Scientist: What surface does this nanobody cover on its target, the SPX domain of rice SPX domain-containing protein 4?

The target sequence is MKFGKDFRSHLEETLPAWRDKYLAYKSLKKLIKNLPPDGDPPPVAAAAEVPAGDGDGDGGIALGNWFARVLDMELQKLNDFYIEREEWYVIRLQVLKERIERVKAKKNGAFTSKSEFTEEMLEIRKAFVIIHGEMILLQTYSSLNFAGLVKILKKYDKRTGGLLSLPFTQ

The starting binder is QVQLVETGGGLVQPGGSLRLSCTASGYTENSRIANWVRQAPGKGLEWLSGISRSGSKIYYVDSVKGRFTISRDNAKNTLYLQMNSLQPDDTAVYFCARLQKSSSGTSYTLYWGQGTQVTVSS

The predicted pose of the binder on its target:
Amino acid sequence: MKFGKDFRSHLEETLPAWRDKYLAYKSLKKLIKNLPPDGDPPPVAAAAEVPAGDGDGDGGIALGNWFARVLDMELQKLNDFYIEREEWYVIRLQVLKERIERVKAKKNGAFTSKSEFTEEMLEIRKAFVIIHGEMILLQTYSSLNFAGLVKILKKYDKRTGGLLSLPFTQ
Amino acid sequence: QVQLVETGGGLVQPGGSLRLSCTASGYTENSRIANWVRQAPGKGLEWLSGISRSGSKIYYVDSVKGRFTISRDNAKNTLYLQMNSLQPDDTAVYFCARLQKSSSGTSYTLYWGQGTQVTVSS
Repeated sequence: MKFGKDFRSHLEETLPAWRDKYLAYKSLKKLIKNLPPDGDPPPVAAAAEVPAGDGDGDGGIALGNWFARVLDMELQKLNDFYIEREEWYVIRLQVLKERIERVKAKKNGAFTSKSEFTEEMLEIRKAFVIIHGEMILLQTYSSLNFAGLVKILKKYDKRTGGLLSLPFTQ
Repeated sequence: QVQLVETGGGLVQPGGSLRLSCTASGYTENSRIANWVRQAPGKGLEWLSGISRSGSKIYYVDSVKGRFTISRDNAKNTLYLQMNSLQPDDTAVYFCARLQKSSSGTSYTLYWGQGTQVTVSS
């Protein structure tokens, strides 16, 4: 009810380049809402967007199987973005950590001036603040997407009697 | 285990160019970003540039932007740094670096090679 509005609000406040990397919450919710009550399979064109599997019955795609594959593709998208961004921040933090340790070691006589030391520490501090701030945004990204996923799974379970909830809620 | 070998360093005059290479061996699929880092004499490490696995996302520190170009060839498992308009302040040991996340996801190991010396002087 309010979650979808809260989710959209957070998207408007995040980094613009990140917006299409979030869970496609509205699209998934609409897909669940449009499921047939008796569990009829989706149209053939929608089934073509899901990787074909052998042995899924007599040539049909069970609704649970189809939605699970759509959701798995969304989870891959979320995980790929998160892992890449996390790696990006962690390497830069490690380099900054080593740089700080080097500056601390040089304090015993390697700096040519107090001004040089201060300028170096300022640049390190600026880089750290930027990286730290974006890591906080990445934590928000993860938390919001997890909350959205839980909502989607609950909506799907309510619609279909629980076919997918166990693997994704664990 | 990931092994990284940097090559292509040398002595060059101010305004000159060099192309560094870094060949990776071992398991690299857990590492998405390939990076260049340098260490000037008597100074700390400085991150210079990073490139995503696909090559679609590239980042530079301001001091090298416009002069250095990072690229990668995934088929050869090789990372490149084209350095143009070199100045004496670019004198350093240059390392490529990769971060590998543990299978448990709770820790990172930073890998880099032995480095390659770049010296810019007249």

Colleague: It covers a helical face where acidic side chains lie beside hydrophobic ones. All structures and binding effects here come from computation, with nothing measured. Residues are numbered sequentially along each chain, without an antibody scheme.

Scientist: How do you rate L99V+L110I, in CDR3, as a modification?

Colleague: Highly beneficial, by prediction. The start has no reliably placed complex, but now Val99 rests against target Glu87 and Val90, and Ile110 against target Val90, Ile91 and Gln94. Beta-branched side chains may fit this helix better, though neither replacement can be credited alone. This mutant becomes the best design so far.

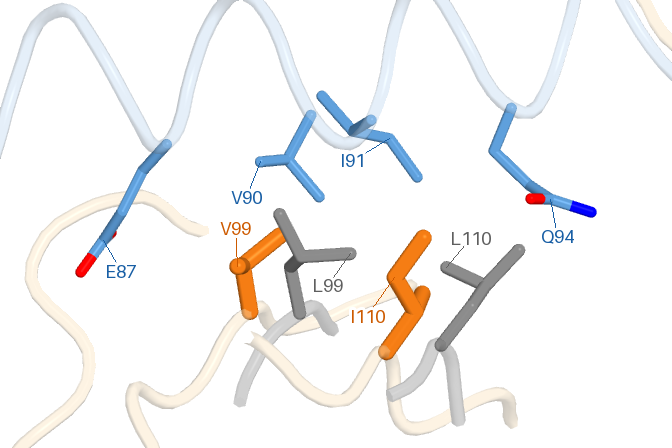
L99V+L110I beside target Glu87, Val90, Ile91 and Gln94, with old side chains gray, new ones orange and target residues blue. The close-ups each come from a single predicted structure, whose polar contacts are dashed; the text counts only contacts that most of the models share.

Scientist: Does adding K101R favour binding or disfavour it?

Colleague: It is predicted to favour it. In CDR3, Lys101 only grazes target Glu86, whereas arginine forms a salt bridge with it, perhaps thanks to its longer reach. The replacement is kept.

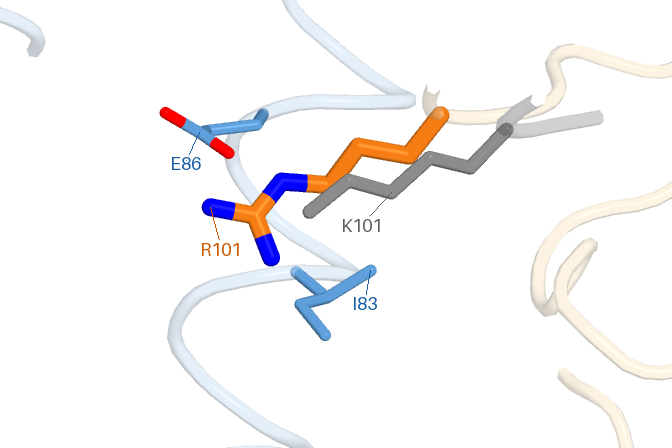
K101R with target Ile83 and Glu86.

Scientist: Is the K57D mutant predicted to bind more strongly?

Colleague: No, it appears comparable, so Lys57 stays. This CDR2 lysine bridges to target Glu84 but lies near the like charge of target Lys21. Aspartate removes that repulsion but faces another from Glu84. New packing elsewhere, on target Glu87 and Ile91, may offset the lost bridge.

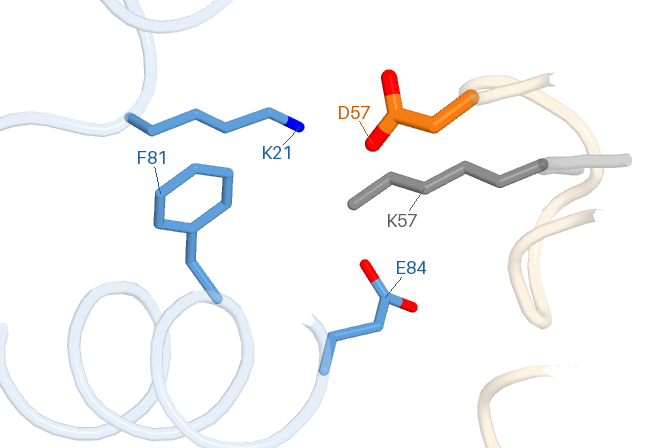
K57D with target Lys21, Phe81 and Glu84.

Scientist: How would you rate Y108H?

Colleague: Most likely neutral, in the model. Histidine reproduces this CDR3 tyrosine's hydrogen bond to target Glu86 and its packing against Glu86 and Val90, so either polar ring seems to serve. The binder keeps Tyr108.

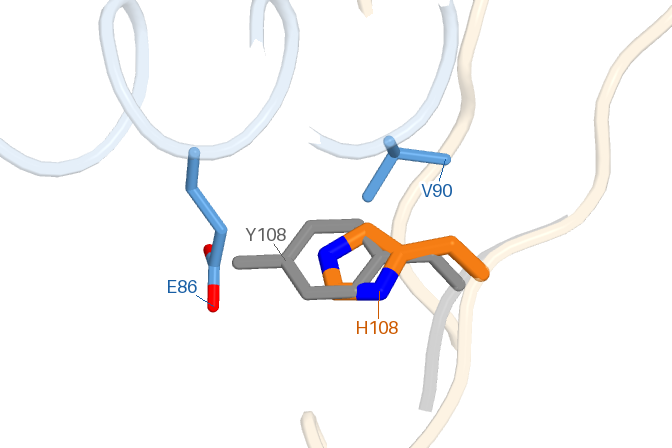
Y108H with target Glu86 and Val90.

Scientist: Does S31V, in CDR1, help binding or hinder it?

Colleague: It is expected to hinder it, and is dropped. Serine and valine both merely brush the target, but the binder's neighbouring Arg32 loses its salt bridge to target Asp80 and its packing on Ile83 and Glu84, leaning on Glu87 instead. Valine may shift the loop.

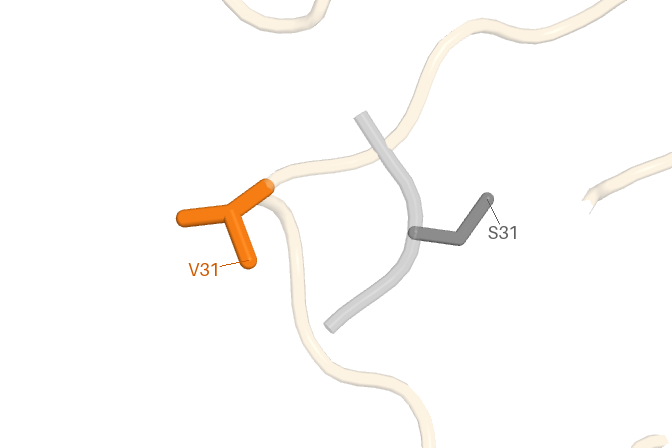
S31V, with the old binder laid onto the new pose and no target residue near enough to draw.

Scientist: Is Y108V+I110W predicted to bind more strongly?

Colleague: No, it appears far weaker, and neither replacement is kept. Val108 still touches target Val90 but loses Glu86, to which its side chain cannot hydrogen-bond. Trp110 trades target Val90 for Val95, and the binder's Trp47 comes away from target Trp88 and Ile91. The missing polar contact, the added bulk or both could be responsible.

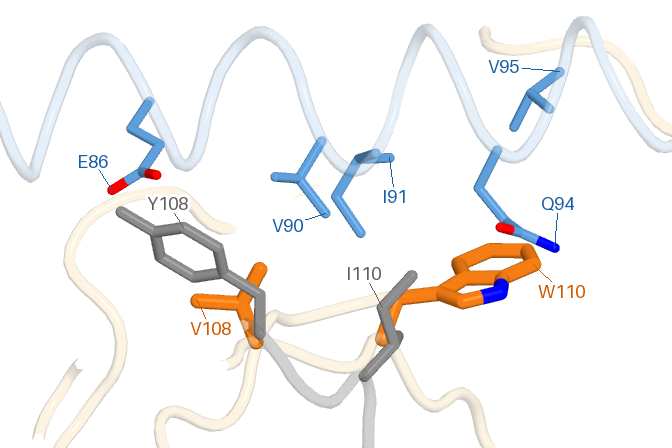
Y108V+I110W with target Glu86, Val90, Ile91, Gln94 and Val95.

Scientist: What is your rating of I33T, in CDR1?

Colleague: Beneficial, according to the prediction. Threonine retains isoleucine's packing on target Glu84 and Glu87 and the backbone hydrogen bond to Glu87. It adds a side-chain hydrogen bond to Glu87 and contact with target Trp88. A small branched residue with a hydroxyl seems to suit this partly polar spot, and Thr33 joins the best design so far.

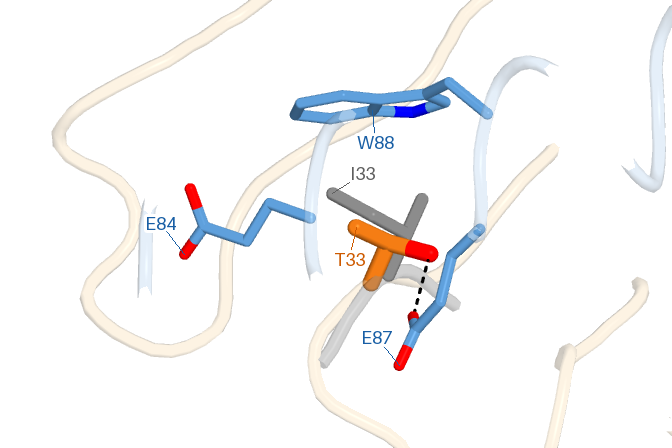
I33T with target Glu84, Glu87 and Trp88.

Scientist: Does S52N favour binding or disfavour it?

Colleague: Neither, the model suggests. In CDR2, Ser52 skims target Glu84 and Trp88, while asparagine packs against Glu84 and hydrogen-bonds to it. The contacts don't explain why this brings no gain. Ser52 remains.

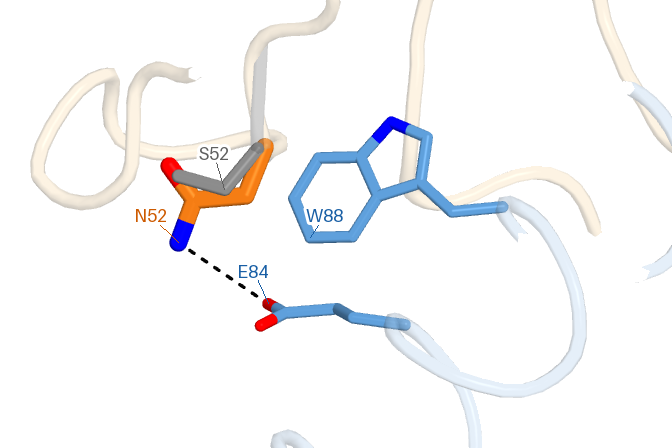
S52N with target Glu84 and Trp88.

Scientist: Is the R32Y mutant expected to bind more tightly?

Colleague: No, it appears to bind more weakly. Arg32 forms a salt bridge with target Asp80, lies against Ile83 and Glu84, and makes a backbone hydrogen bond to Glu87. Tyrosine keeps only a light touch on Glu87. This acidic patch probably prefers a flexible, positive side chain, and arginine stays.

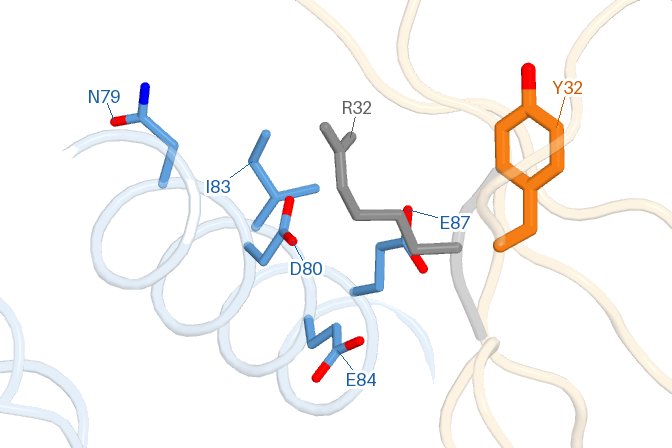
R32Y with target Asn79, Asp80, Ile83, Glu84 and Glu87.

Scientist: How do you rate S31N+N35Y, both in CDR1?

Colleague: Very harmful, by prediction, so the pair is set aside. Asn31 loses serine's faint contact with target Glu87. Tyr35 keeps asparagine's packing on target Ile91, adds Trp88, and hydrogen-bonds to the backbone of Glu87 and Trp88. Meanwhile the binder's Arg32 leaves target Asp80, Ile83 and Glu84 for a salt bridge with Glu87. That shift resembles the one with S31V and may outweigh the gains, but either replacement could cause it.

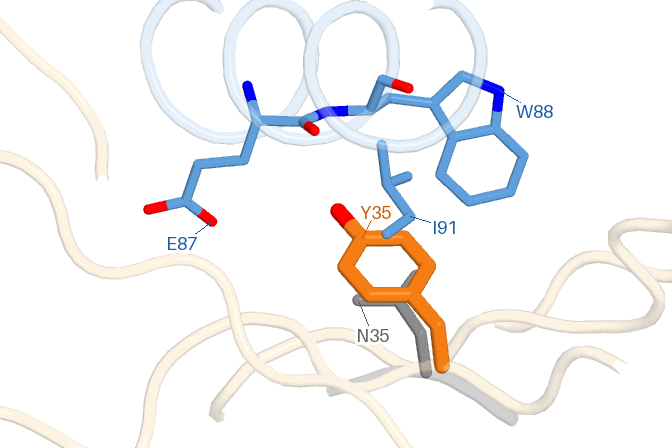
N35Y with target Glu87, Trp88 and Ile91.

Scientist: Does S52K+Y59K, in CDR2, work for binding or against it?

Colleague: Against it, as computed, and neither is carried forward. Lys52 gains a salt bridge to target Asp54 and packs against Glu84, but the binder's Lys57 loses its own bridge to Glu84. Lys59 touches target Trp88 as tyrosine does, while bringing positive charge near target Arg85. Extra lysines seem poorly placed here, although their effects can't be separated.

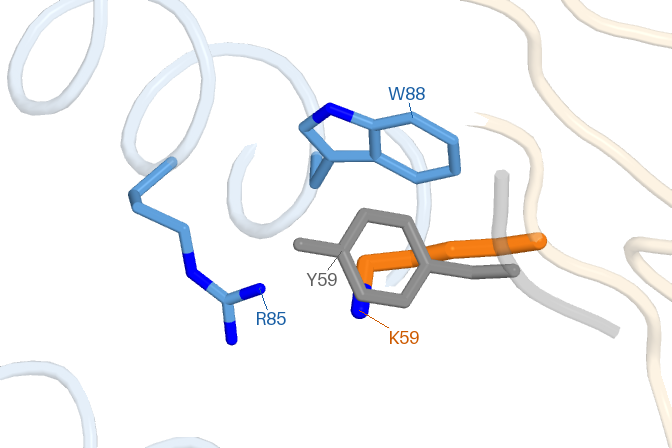
Y59K with target Arg85 and Trp88.

Scientist: Is R101Y predicted to strengthen binding?

Colleague: No, it appears to weaken it greatly, so Arg101 stays. In the best design so far, this arginine now lies against target Ile83, without its earlier salt bridge. Tyrosine instead packs on target Glu86 and Glu87 and hydrogen-bonds to Glu86, while the binder's Tyr108 loses its hold on Glu86. The tyrosines may compete for that glutamate.

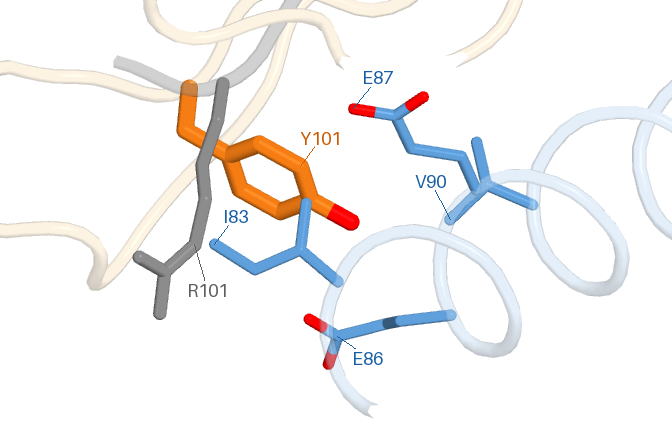
R101Y with target Ile83, Glu86, Glu87 and Val90.

Scientist: How would you rate V99M?

Colleague: Very harmful, the prediction says, and it is not kept. Val99 sits against target Glu87 and Val90, but with methionine the binder can no longer be placed with confidence. The longer side chain may not fit, though there are no dependable contacts to confirm that.

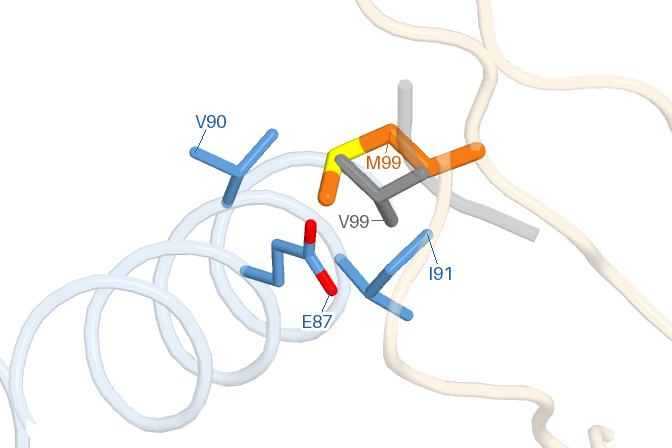
V99M with target Glu87, Val90 and Ile91.

Scientist: Does T33S favour binding or disfavour it?

Colleague: It disfavours it in the model. Serine preserves the hydrogen bonding to target Glu87 and the contact with Trp88, but loses the packing on Glu84 and Glu87. That suggests threonine's methyl group matters alongside its hydroxyl. Thr33 is retained.

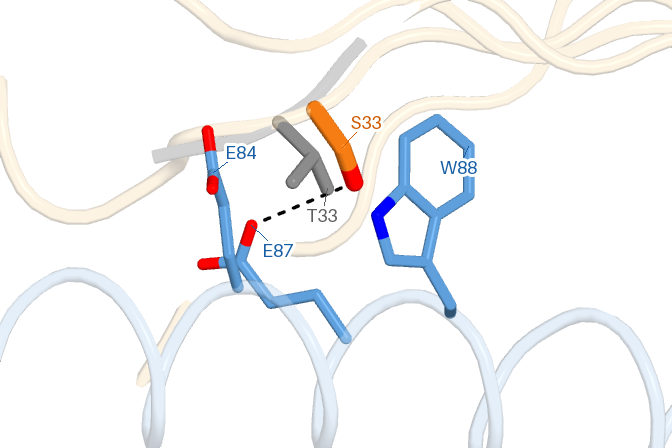
T33S with target Glu84, Glu87 and Trp88.

Scientist: Is the R32Y+S107T mutant predicted to bind more strongly?

Colleague: No, it appears weaker, and is dropped. Here Tyr32 packs against target Asp80, Ile83 and Glu84, keeps the backbone bond to Glu87 and hydrogen-bonds to target Asp58. Binder position 107, in CDR3, has no lasting contact either way. Both Tyr32 mutants lack the salt bridge to Asp80, which points to the lost charge, though S107T may contribute.

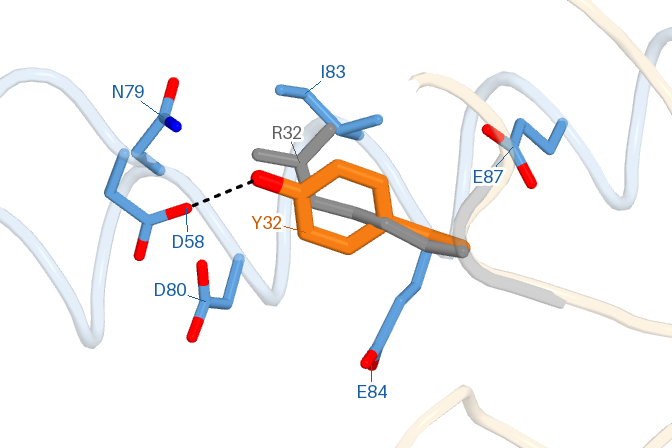
R32Y with target Asp58, Asn79, Asp80, Ile83, Glu84 and Glu87.

Scientist: What is your rating of V99K?

Colleague: Strongly harmful, as predicted, so Val99 stays. Valine's packing on target Glu87 and Val90 gives way to a complex too uncertain to interpret, even though nearby glutamates might have welcomed lysine. Together with methionine, this suggests there is little room for a long side chain.

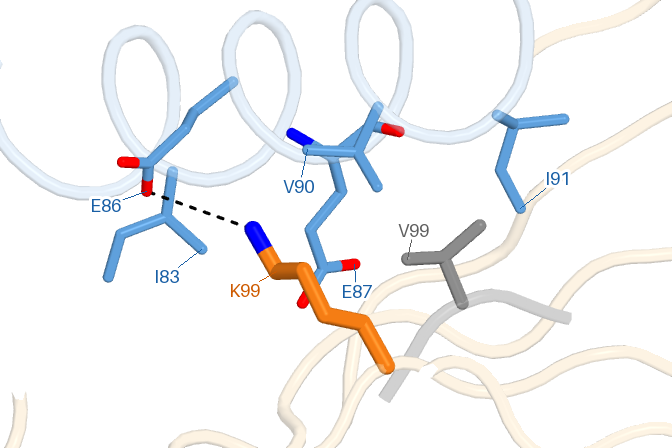
V99K with target Ile83, Glu86, Glu87, Val90 and Ile91.

Scientist: Which design ranks best overall?

Colleague: The one carrying I33T+L99V+K101R+L110I. It ranks far above the start, with moderate confidence in its predicted interface.

Its sequence is QVQLVETGGGLVQPGGSLRLSCTASGYTENSRTANWVRQAPGKGLEWLSGISRSGSKIYYVDSVKGRFTISRDNAKNTLYLQMNSLQPDDTAVYFCARVQRSSSGTSYTIYWGQGTQVTVSS

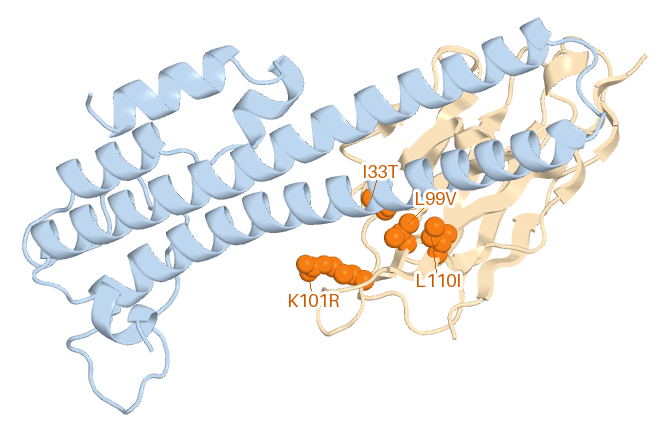
The whole final complex, with the target pale blue, the binder pale orange and the side chains of I33T+L99V+K101R+L110I as orange spheres.

Scientist: What does this target want from a binder?

Colleague: In CDR1, the predictions favour a positive Arg32 reaching target Asp80, and Thr33 both packing on and hydrogen-bonding to target Glu87. In CDR3, they favour the beta-branched pair Val99 and Ile110 around target Val90, arginine at 101, and a polar ring, tyrosine or histidine, at 108 against target Glu86. In support, binder Lys57 and Tyr59 meet target Glu84 and Trp88 respectively, while binder Asn35, Trp47 and Trp112 cover target Ile91.

They disfavour long side chains at binder position 99, tyrosine at 32 or 101, trimming Thr33 to serine, and the pairs Y108V+I110W and S52K+Y59K. Mutants that draw Arg32 away from target Asp80 also rank lower, even when they gain contacts, so weigh each new contact against those it displaces.